Side-chain replacements in a minibinder against a Saccharopolyspora SpoVT-AbrB domain-containing protein

An arginine on one of the target's helices gave this site its character, offering both a charged tip for an acid to pair with and a long stem for a nonpolar side chain to lean on. The target was a SpoVT-AbrB domain-containing protein from Saccharopolyspora, and the binder was an 85-residue helical minibinder. All structures and binding outcomes here were computed by a prediction model, and none was measured.

Target sequence: MNSSSEYRSYGWWVEHDPNSDRTTLIVGGRIGALRMPAEFAARVHQVLAIHLQAGPVLVDGADWVLLTQPGGRVELPEDLDEVVGVPPGARLALPPLDDPSWISPPRADRPAPSRQVVISAARRARAHAELAMTA

Starting binder: HIITKRELLERTALLFLEAEDLVFQYKLDPKEILRLVKEYEKESKRLFKQYAKHNDDPEVKRLQKYNKKQFKKLKKMARQMIKNQ

Modelled complex:
Amino acid sequence: MNSSSEYRSYGWWVEHDPNSDRTTLIVGGRIGALRMPAEFAARVHQVLAIHLQAGPVLVDGADWVLLTQPGGRVELPEDLDEVVGVPPGARLALPPLDDPSWISPPRADRPAPSRQVVISAARRARAHAELAMTA
Amino acid sequence: HIITKRELLERTALLFLEAEDLVFQYKLDPKEILRLVKEYEKESKRLFKQYAKHNDDPEVKRLQKYNKKQFKKLKKMARQMIKNQ
């Protein structure tokens, strides 16, 4: 069984290019995504885990991409510079499910968190760093 | 309507994280911050109680205990902010 079939089984919109053997996620309709620097994303992921809201996390260069439930025009707070929304329709390369670039791989029994929960966890992660600086 | 585990976890996470944000941002009058934190705590307790009526889940019980401790901490912080006005 290949990873493209498994990604489709989660309800994601994916495309497979047989010439390059690449799998691409189409963001927006079935799954959303938020991009942030790796160190910050790790703290956000930890906050989510405490609340049993941790979802799929993929490495992309210096950033981590946190997958979220689709939909909603939840605007990013202006003071949350670290977080960039992946726009609907954007294409994201997906590695095989066993690839080490999955920090937290998707699971059929664990849905991605809402965009709002991830944003709230990110605000918490930033606030925690600020409090440590002023102690 | 019987609340699902997913609904409980999402709603209680948002209630706590939003309450915490009010305290850490400190952009409102501290008396108003304390009032809102108490309202969020009350709703969080209601949701956990509603879920517990039909479910016996150790993971949720641990989260409920964690949330109780964290709201107590947030109220303490808000009360201190009022005293420091």

The starting binder engaged mainly through helix 1. Its Leu17 and Glu20 met that arginine, target Arg124, while its Leu14 lay against target Gln116 and Val117. Binder Leu9, Ala13 and Phe16, joined by Glu59 and Tyr66 from helix 3, covered the target stretch from Ile50 to Leu52. Each variant was made from, and compared with, the best design up to that point, called the reference.

1. Basically, Leu63Asn pushed predicted binding downward. Leu63, on binder helix 3, had only grazed target Ile50, His51 and Leu52, whereas the asparagine settled against Leu52. Closer contact was evidently not enough, perhaps because an amide is costly to remove from water and a leucine offers it no hydrogen bond in return.

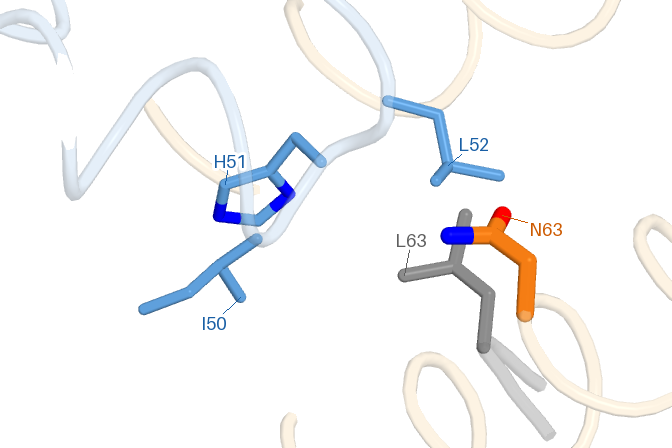
Leu63Asn beside target Ile50, His51 and Leu52, with the old side chain in gray, the new one in orange and target residues in blue. The close-ups each come from a single predicted structure, whose polar contacts are dashed; the text goes by what most predictions agree on, which may be fewer bonds.

2. Here Leu9Glu+Glu10Leu lowered modelled binding sharply. On helix 1, Leu9 had rested on target Leu52 and Glu10 had hydrogen-bonded to target Ser114. With the two swapped, the model could not place the binder reliably. A charge facing a leucine and a hydrocarbon facing a hydroxyl were both plausible mismatches, but their effects could not be separated.

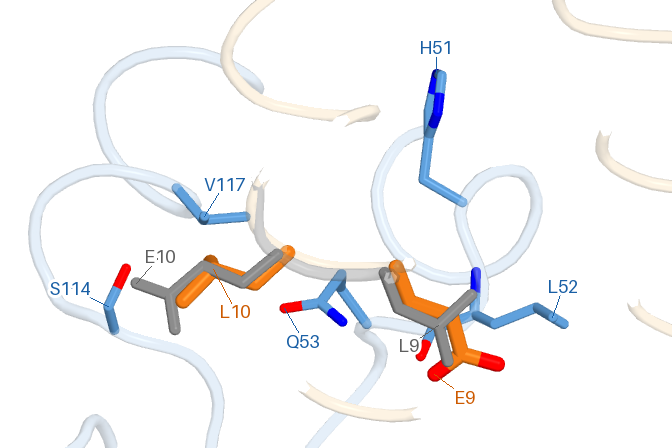
Leu9Glu+Glu10Leu laid onto the earlier design's pose, near target His51, Leu52, Gln53, Ser114 and Val117.

3. With Lys5Arg in place, the binder was predicted to outbind the reference. Lys5, early in helix 1, had made no lasting contact with the target. The arginine just reached target Leu52, and binder Leu63 picked up contact with target His51. A small improvement in how the binder sat may have mattered more than the arginine's own light touch. Lys5Arg was carried forward.

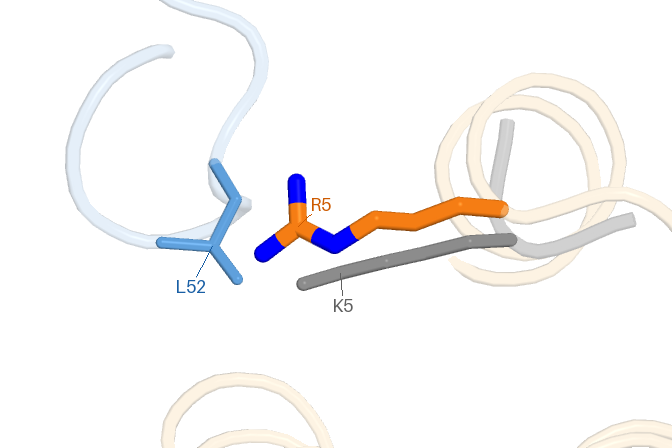
Lys5Arg shown with target Leu52.

4. For the Arg6Trp variant, the computed verdict was an equivalent binder. Arg6 on helix 1 had hydrogen-bonded to target Gln69 and leaned on target Pro111. Tryptophan gave up that bond and spread across the target's Gln53, Pro111, Ala112 and Pro113, while binder Leu63 lost its contact with target Leu52. The gains and losses may have cancelled, and the reference kept Arg6.

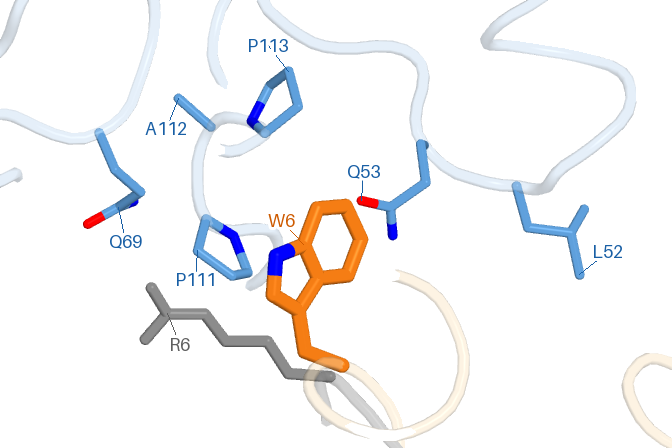
Arg6Trp among target Gln53, Gln69, Pro111, Ala112 and Pro113.

5. Glu18Tyr was flagged as probably indistinguishable from the reference in predicted binding. Glu18 on helix 1 had skimmed target Gln116, and the tyrosine did little more against Gln116 and nearby Ser120. The position seemed to lie at the rim of the interface, where a larger ring could be accommodated without burying much surface. The replacement was not kept.

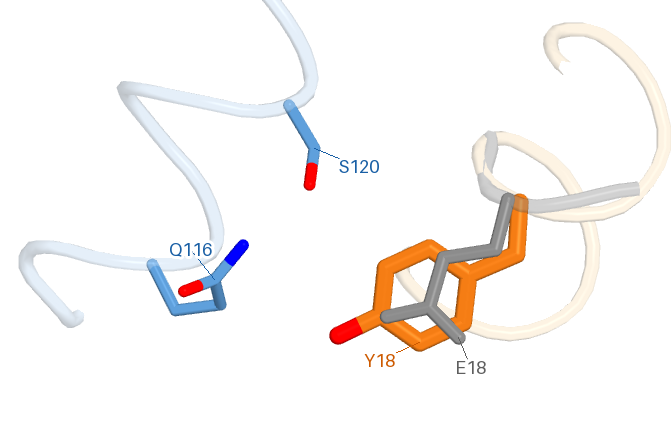
Glu18Tyr next to target Gln116 and Ser120.

6. Basically, Leu14Trp drove predicted binding far downward. Leu14, in the middle of helix 1, had fitted against target Gln116 and Val117, but tryptophan held on to Gln116 alone. The rigid indole probably could not follow leucine into the space beside the valine, so extra hydrophobic bulk came at the price of a useful hydrophobic contact.

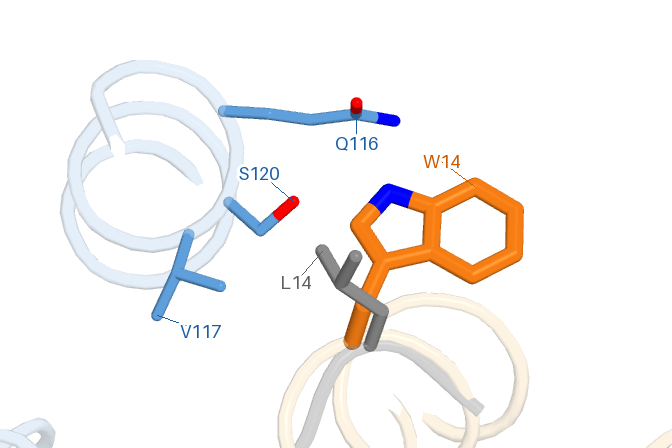
Leu14Trp facing target Gln116, Val117 and Ser120.

7. Here Leu14Met+Glu20Gln lowered computed binding by a large margin. Methionine retained the leucine's contacts with target Gln116 and Val117 and added Ser120. Farther along helix 1, glutamine still lay against target Arg124, but a neutral hydrogen bond took the place of the glutamate's salt bridge. The lost charge pairing was a likely cost, although the more flexible methionine could also have contributed, since neither replacement was tested alone.

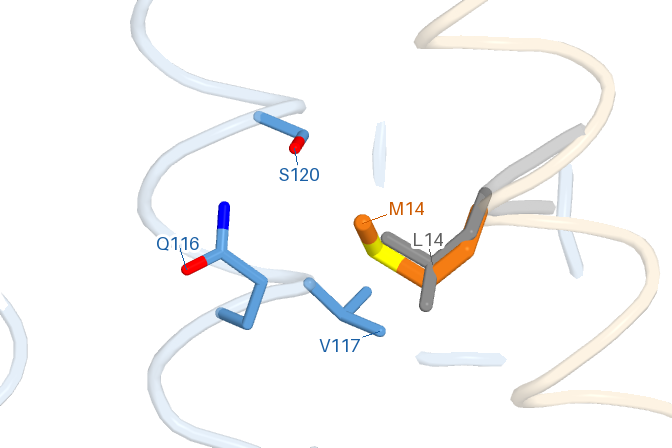
Leu14Met with target Gln116, Val117 and Ser120.

8. With Leu17His in place, the binder was predicted to fall far short of the reference. Leu17 on helix 1 had nestled against target Ser120, Ala121 and Arg124. The histidine variant yielded no trustworthy bound arrangement, so its contacts could not be read. A polar, flat ring presumably suited this spot poorly, as small residues and an arginine stem make a natural seat for an aliphatic side chain.

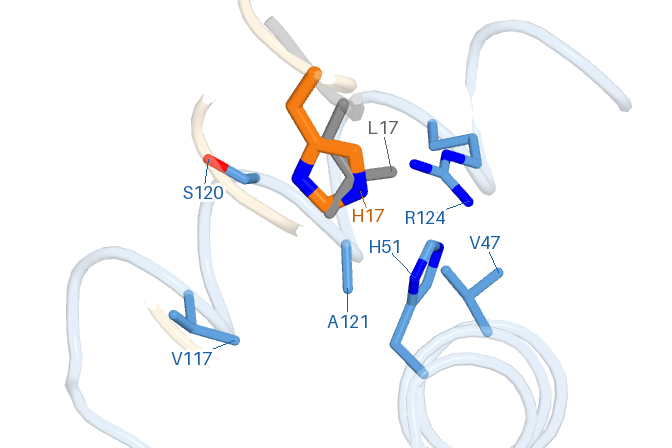
Leu17His amid target Val47, His51, Val117, Ser120, Ala121 and Arg124.

9. For the Glu10Tyr variant, the modelled verdict was a severely impaired binder. Glu10 on helix 1 had hydrogen-bonded to target Ser114 while lying against Val117. Tyrosine touched both of those target residues but made its hydrogen bond to target Gln116 instead. That suggested the carboxylate's pairing with the serine had a value that ring packing and a different hydrogen bond could not replace.

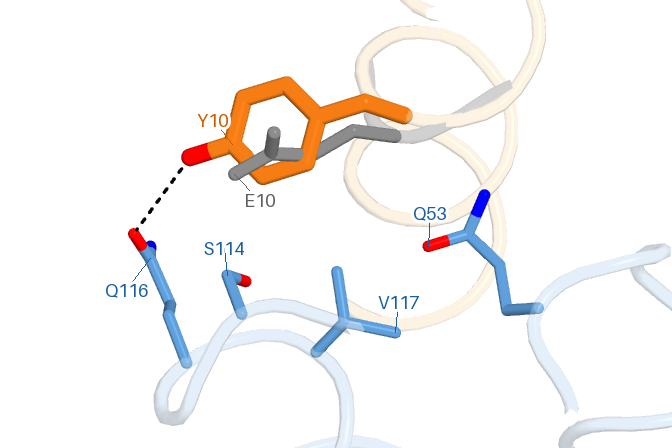
Glu10Tyr near target Gln53, Ser114, Gln116 and Val117.

10. Tyr26Gly was flagged by the prediction as probably tighter than the reference. The position lay in a binder loop after helix 1, and neither tyrosine nor glycine kept up any contact with the target, so the interface did not explain the gain. Glycine can adopt backbone angles that other residues find strained, which might have eased the turn. Tyr26Gly joined Lys5Arg in the reference.

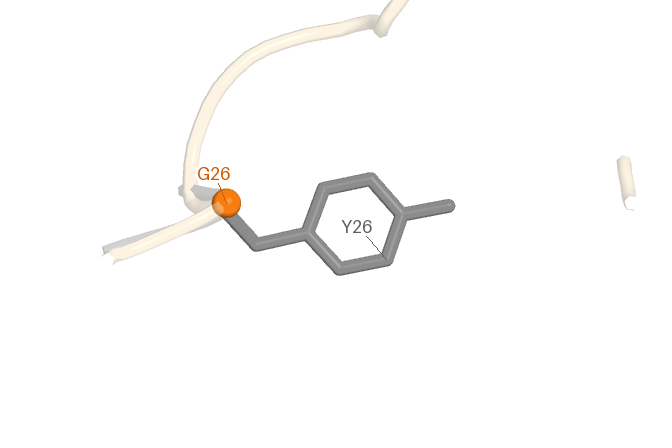
Tyr26Gly, with no target residue close enough to be drawn.

11. Basically, Arg6Asp+Glu10Lys pushed expected binding downward. Both replacements reversed a charge on helix 1. Aspartate stayed against target Pro111 but lacked the arginine's hydrogen bond to Gln69, and lysine merely brushed target Gln53, Ser114 and Val117 where glutamate had bonded to Ser114. Losing the serine bond fitted the result for Glu10Tyr, though this pair alone could not assign the blame.

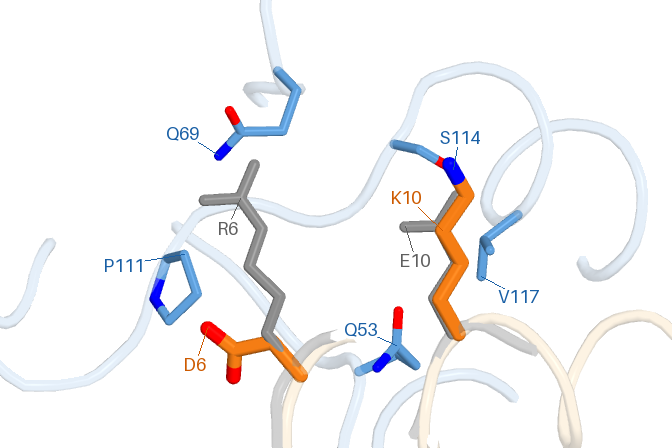
Arg6Asp+Glu10Lys with target Gln53, Gln69, Pro111, Ser114 and Val117.

12. Here Glu18Tyr, now on the reference containing Gly26, kept predicted binding steady. This time the tyrosine formed a hydrogen bond with target Gln116, which the glutamate had only grazed. An exposed hydrogen bond often earns little because water can satisfy the same groups, and that may have been the case here. Glu18 stayed.

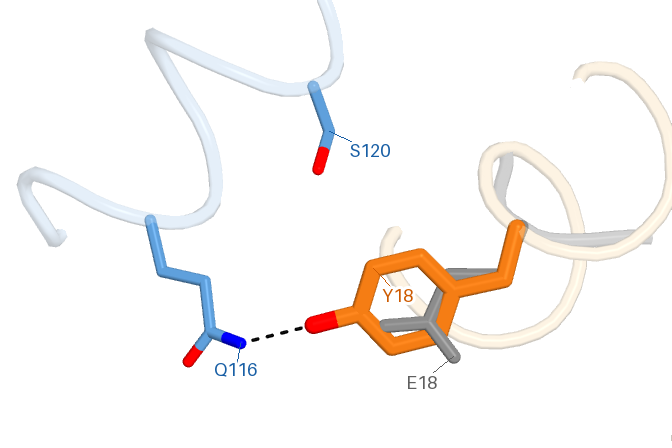
Glu18Tyr alongside target Gln116 and Ser120.

13. With Glu18Leu in place, the binder appeared to match the reference in modelled binding. A faint contact with target Gln116 gave way to an equally faint one with target Ser120. Acidic, aromatic and aliphatic side chains had now fared alike at this helix 1 position, which implied that it bore little of the load. The reference was unchanged.

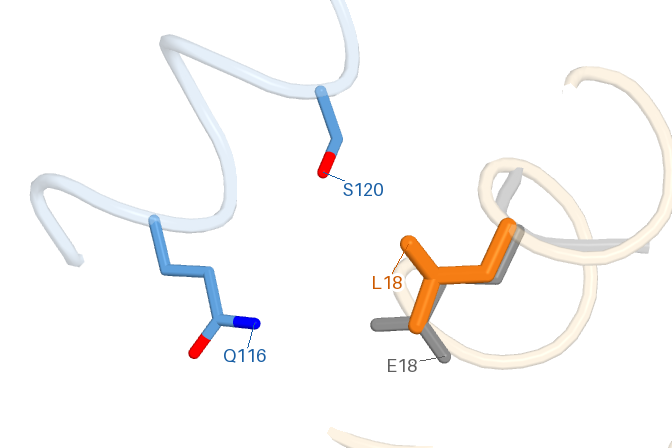
Glu18Leu beside target Gln116 and Ser120.

14. For Leu63Asn, repeated on the current reference, the predicted verdict was an impaired binder. By now Leu63 on helix 3 sat against both His51 and Leu52 of the target, and asparagine retained only Leu52. Seeing the same decline in two backgrounds strengthened the inference that this patch preferred leucine's nonpolar surface to a small amide.

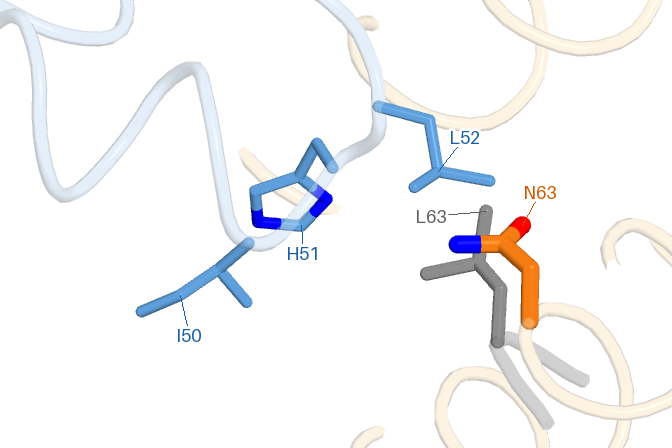
Leu63Asn opposite target Ile50, His51 and Leu52.

15. Glu20Asp+Gln70Glu was flagged as probably far tighter than the reference in the prediction. On helix 1, the shorter aspartate preserved the glutamate's packing and salt bridge with target Arg124 and added a hydrogen bond to target His128. On helix 3, Gln70 had had no consistent target partner, whereas Glu70 formed its own salt bridge to Arg124. The surroundings joined in: binder Phe16 came to rest on that arginine, binder Tyr66 hydrogen-bonded to it, and binder Leu17 gained contact with target Ala121. Enclosing the arginine from both helices plausibly explained the gain, but neither replacement could be credited separately. Both were carried forward.

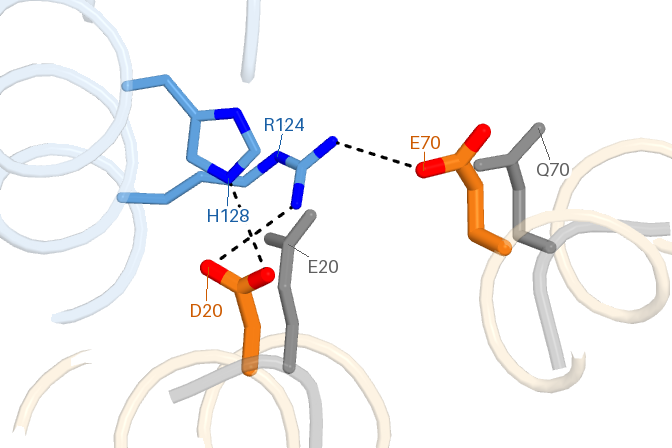
Glu20Asp+Gln70Glu with target Arg124 and His128.

16. Basically, Asp20Pro sent computed binding steeply downward. Proline still touched target Arg124 but offered neither the salt bridge to it nor the hydrogen bond to target His128. Elsewhere, binder Phe24 parted from target His128, binder Leu63 from target Leu52, and binder Tyr66 lost its bond to Arg124. Besides removing the charge, proline lacks a backbone amide hydrogen and may have distorted helix 1, which would account for losses so widely spread.

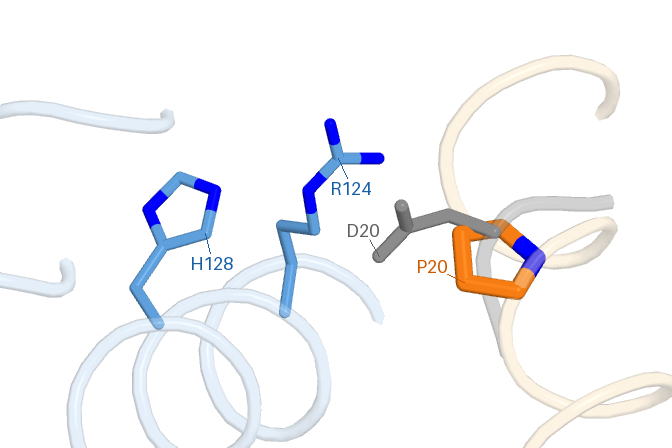
Asp20Pro near target Arg124 and His128.

17. Here Arg6Tyr left predicted binding about level. Tyrosine lay on target Pro111, as the arginine had, but made no hydrogen bond to target Gln69. As with tryptophan earlier, that bond from the start of helix 1 looked dispensable. The reference retained its arginine.

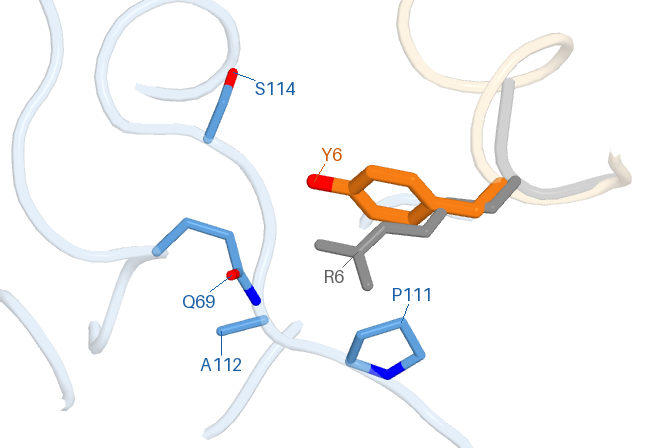
Arg6Tyr among target Gln69, Pro111, Ala112 and Ser114.

18. With Arg6Asp+Glu18His in place, the binder was expected to match the reference. Aspartate dropped the arginine's bond to target Gln69 and scarcely reached Pro111. Glu18 had hydrogen-bonded to target Gln116 in this reference, while histidine found no stable partner. Both helix 1 positions again seemed permissive, and neither replacement was kept. The result also pointed to Glu10Lys as the likelier cause of the decline in variant 11, although the backgrounds differed.

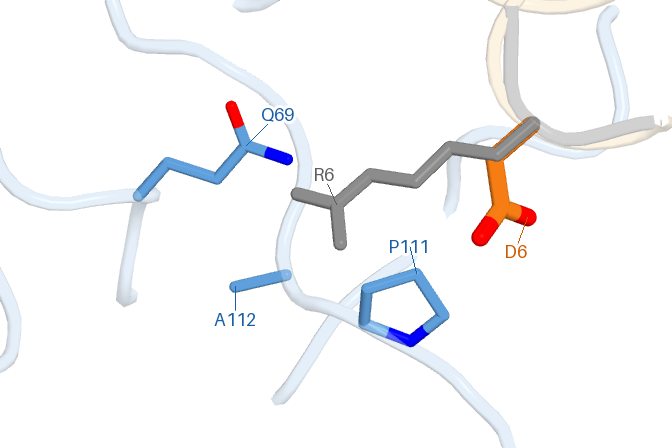
Arg6Asp beside target Gln69, Pro111 and Ala112.

The best design overall was variant 15, which carried Lys5Arg+Glu20Asp+Tyr26Gly+Gln70Glu. It was predicted to bind far better than the start, and its interface was modelled with confidence.

Final binder: HIITRRELLERTALLFLEADDLVFQGKLDPKEILRLVKEYEKESKRLFKQYAKHNDDPEVKRLQKYNKKEFKKLKKMARQMIKNQ

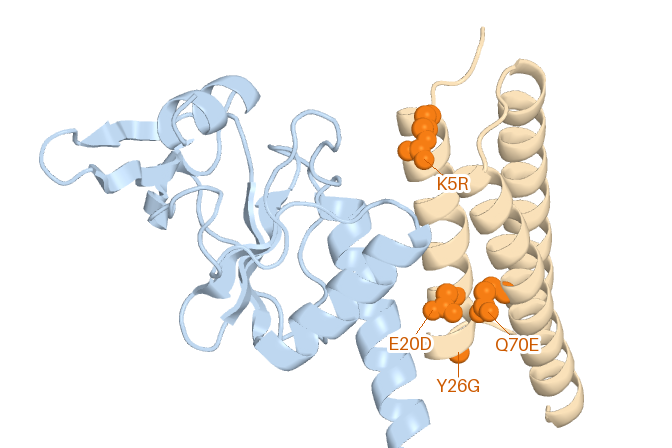
The whole final complex, with the target in pale blue, the binder in pale orange and the side chains that differ from the start as orange spheres.

What the predictions favored for this target was a mixed acidic and nonpolar collar around its Arg124. Binder Asp20 and Glu70 supplied the charges, Tyr66 a hydroxyl, and Phe16 and Leu17 the packing, with Asp20 also reaching target His128. Next to this, binder Asp21 paired with target Arg123 and binder Phe24 covered target Ala127, His128 and Leu131. Binder positions 16, 21, 24 and 66 were never varied, so their preferences remained untested.

The predictions also favored leucine at binder positions 14 and 17 against the target helix, leucine at 63 against target His51 and Leu52, and glutamate at 10 for target Ser114. Binder Leu9 looked well matched to target Leu52, though it was only replaced as part of a pair. Arginine at binder position 5 and glycine at 26 helped with little or no direct contact, while positions 6 and 18 accepted varied chemistry without benefit.

The things to avoid in the binder, by these predictions, were a bulky ring at 14, polar side chains in place of the leucines at 17 and 63, proline at 20, and replacements that removed the acid at 10 or 20.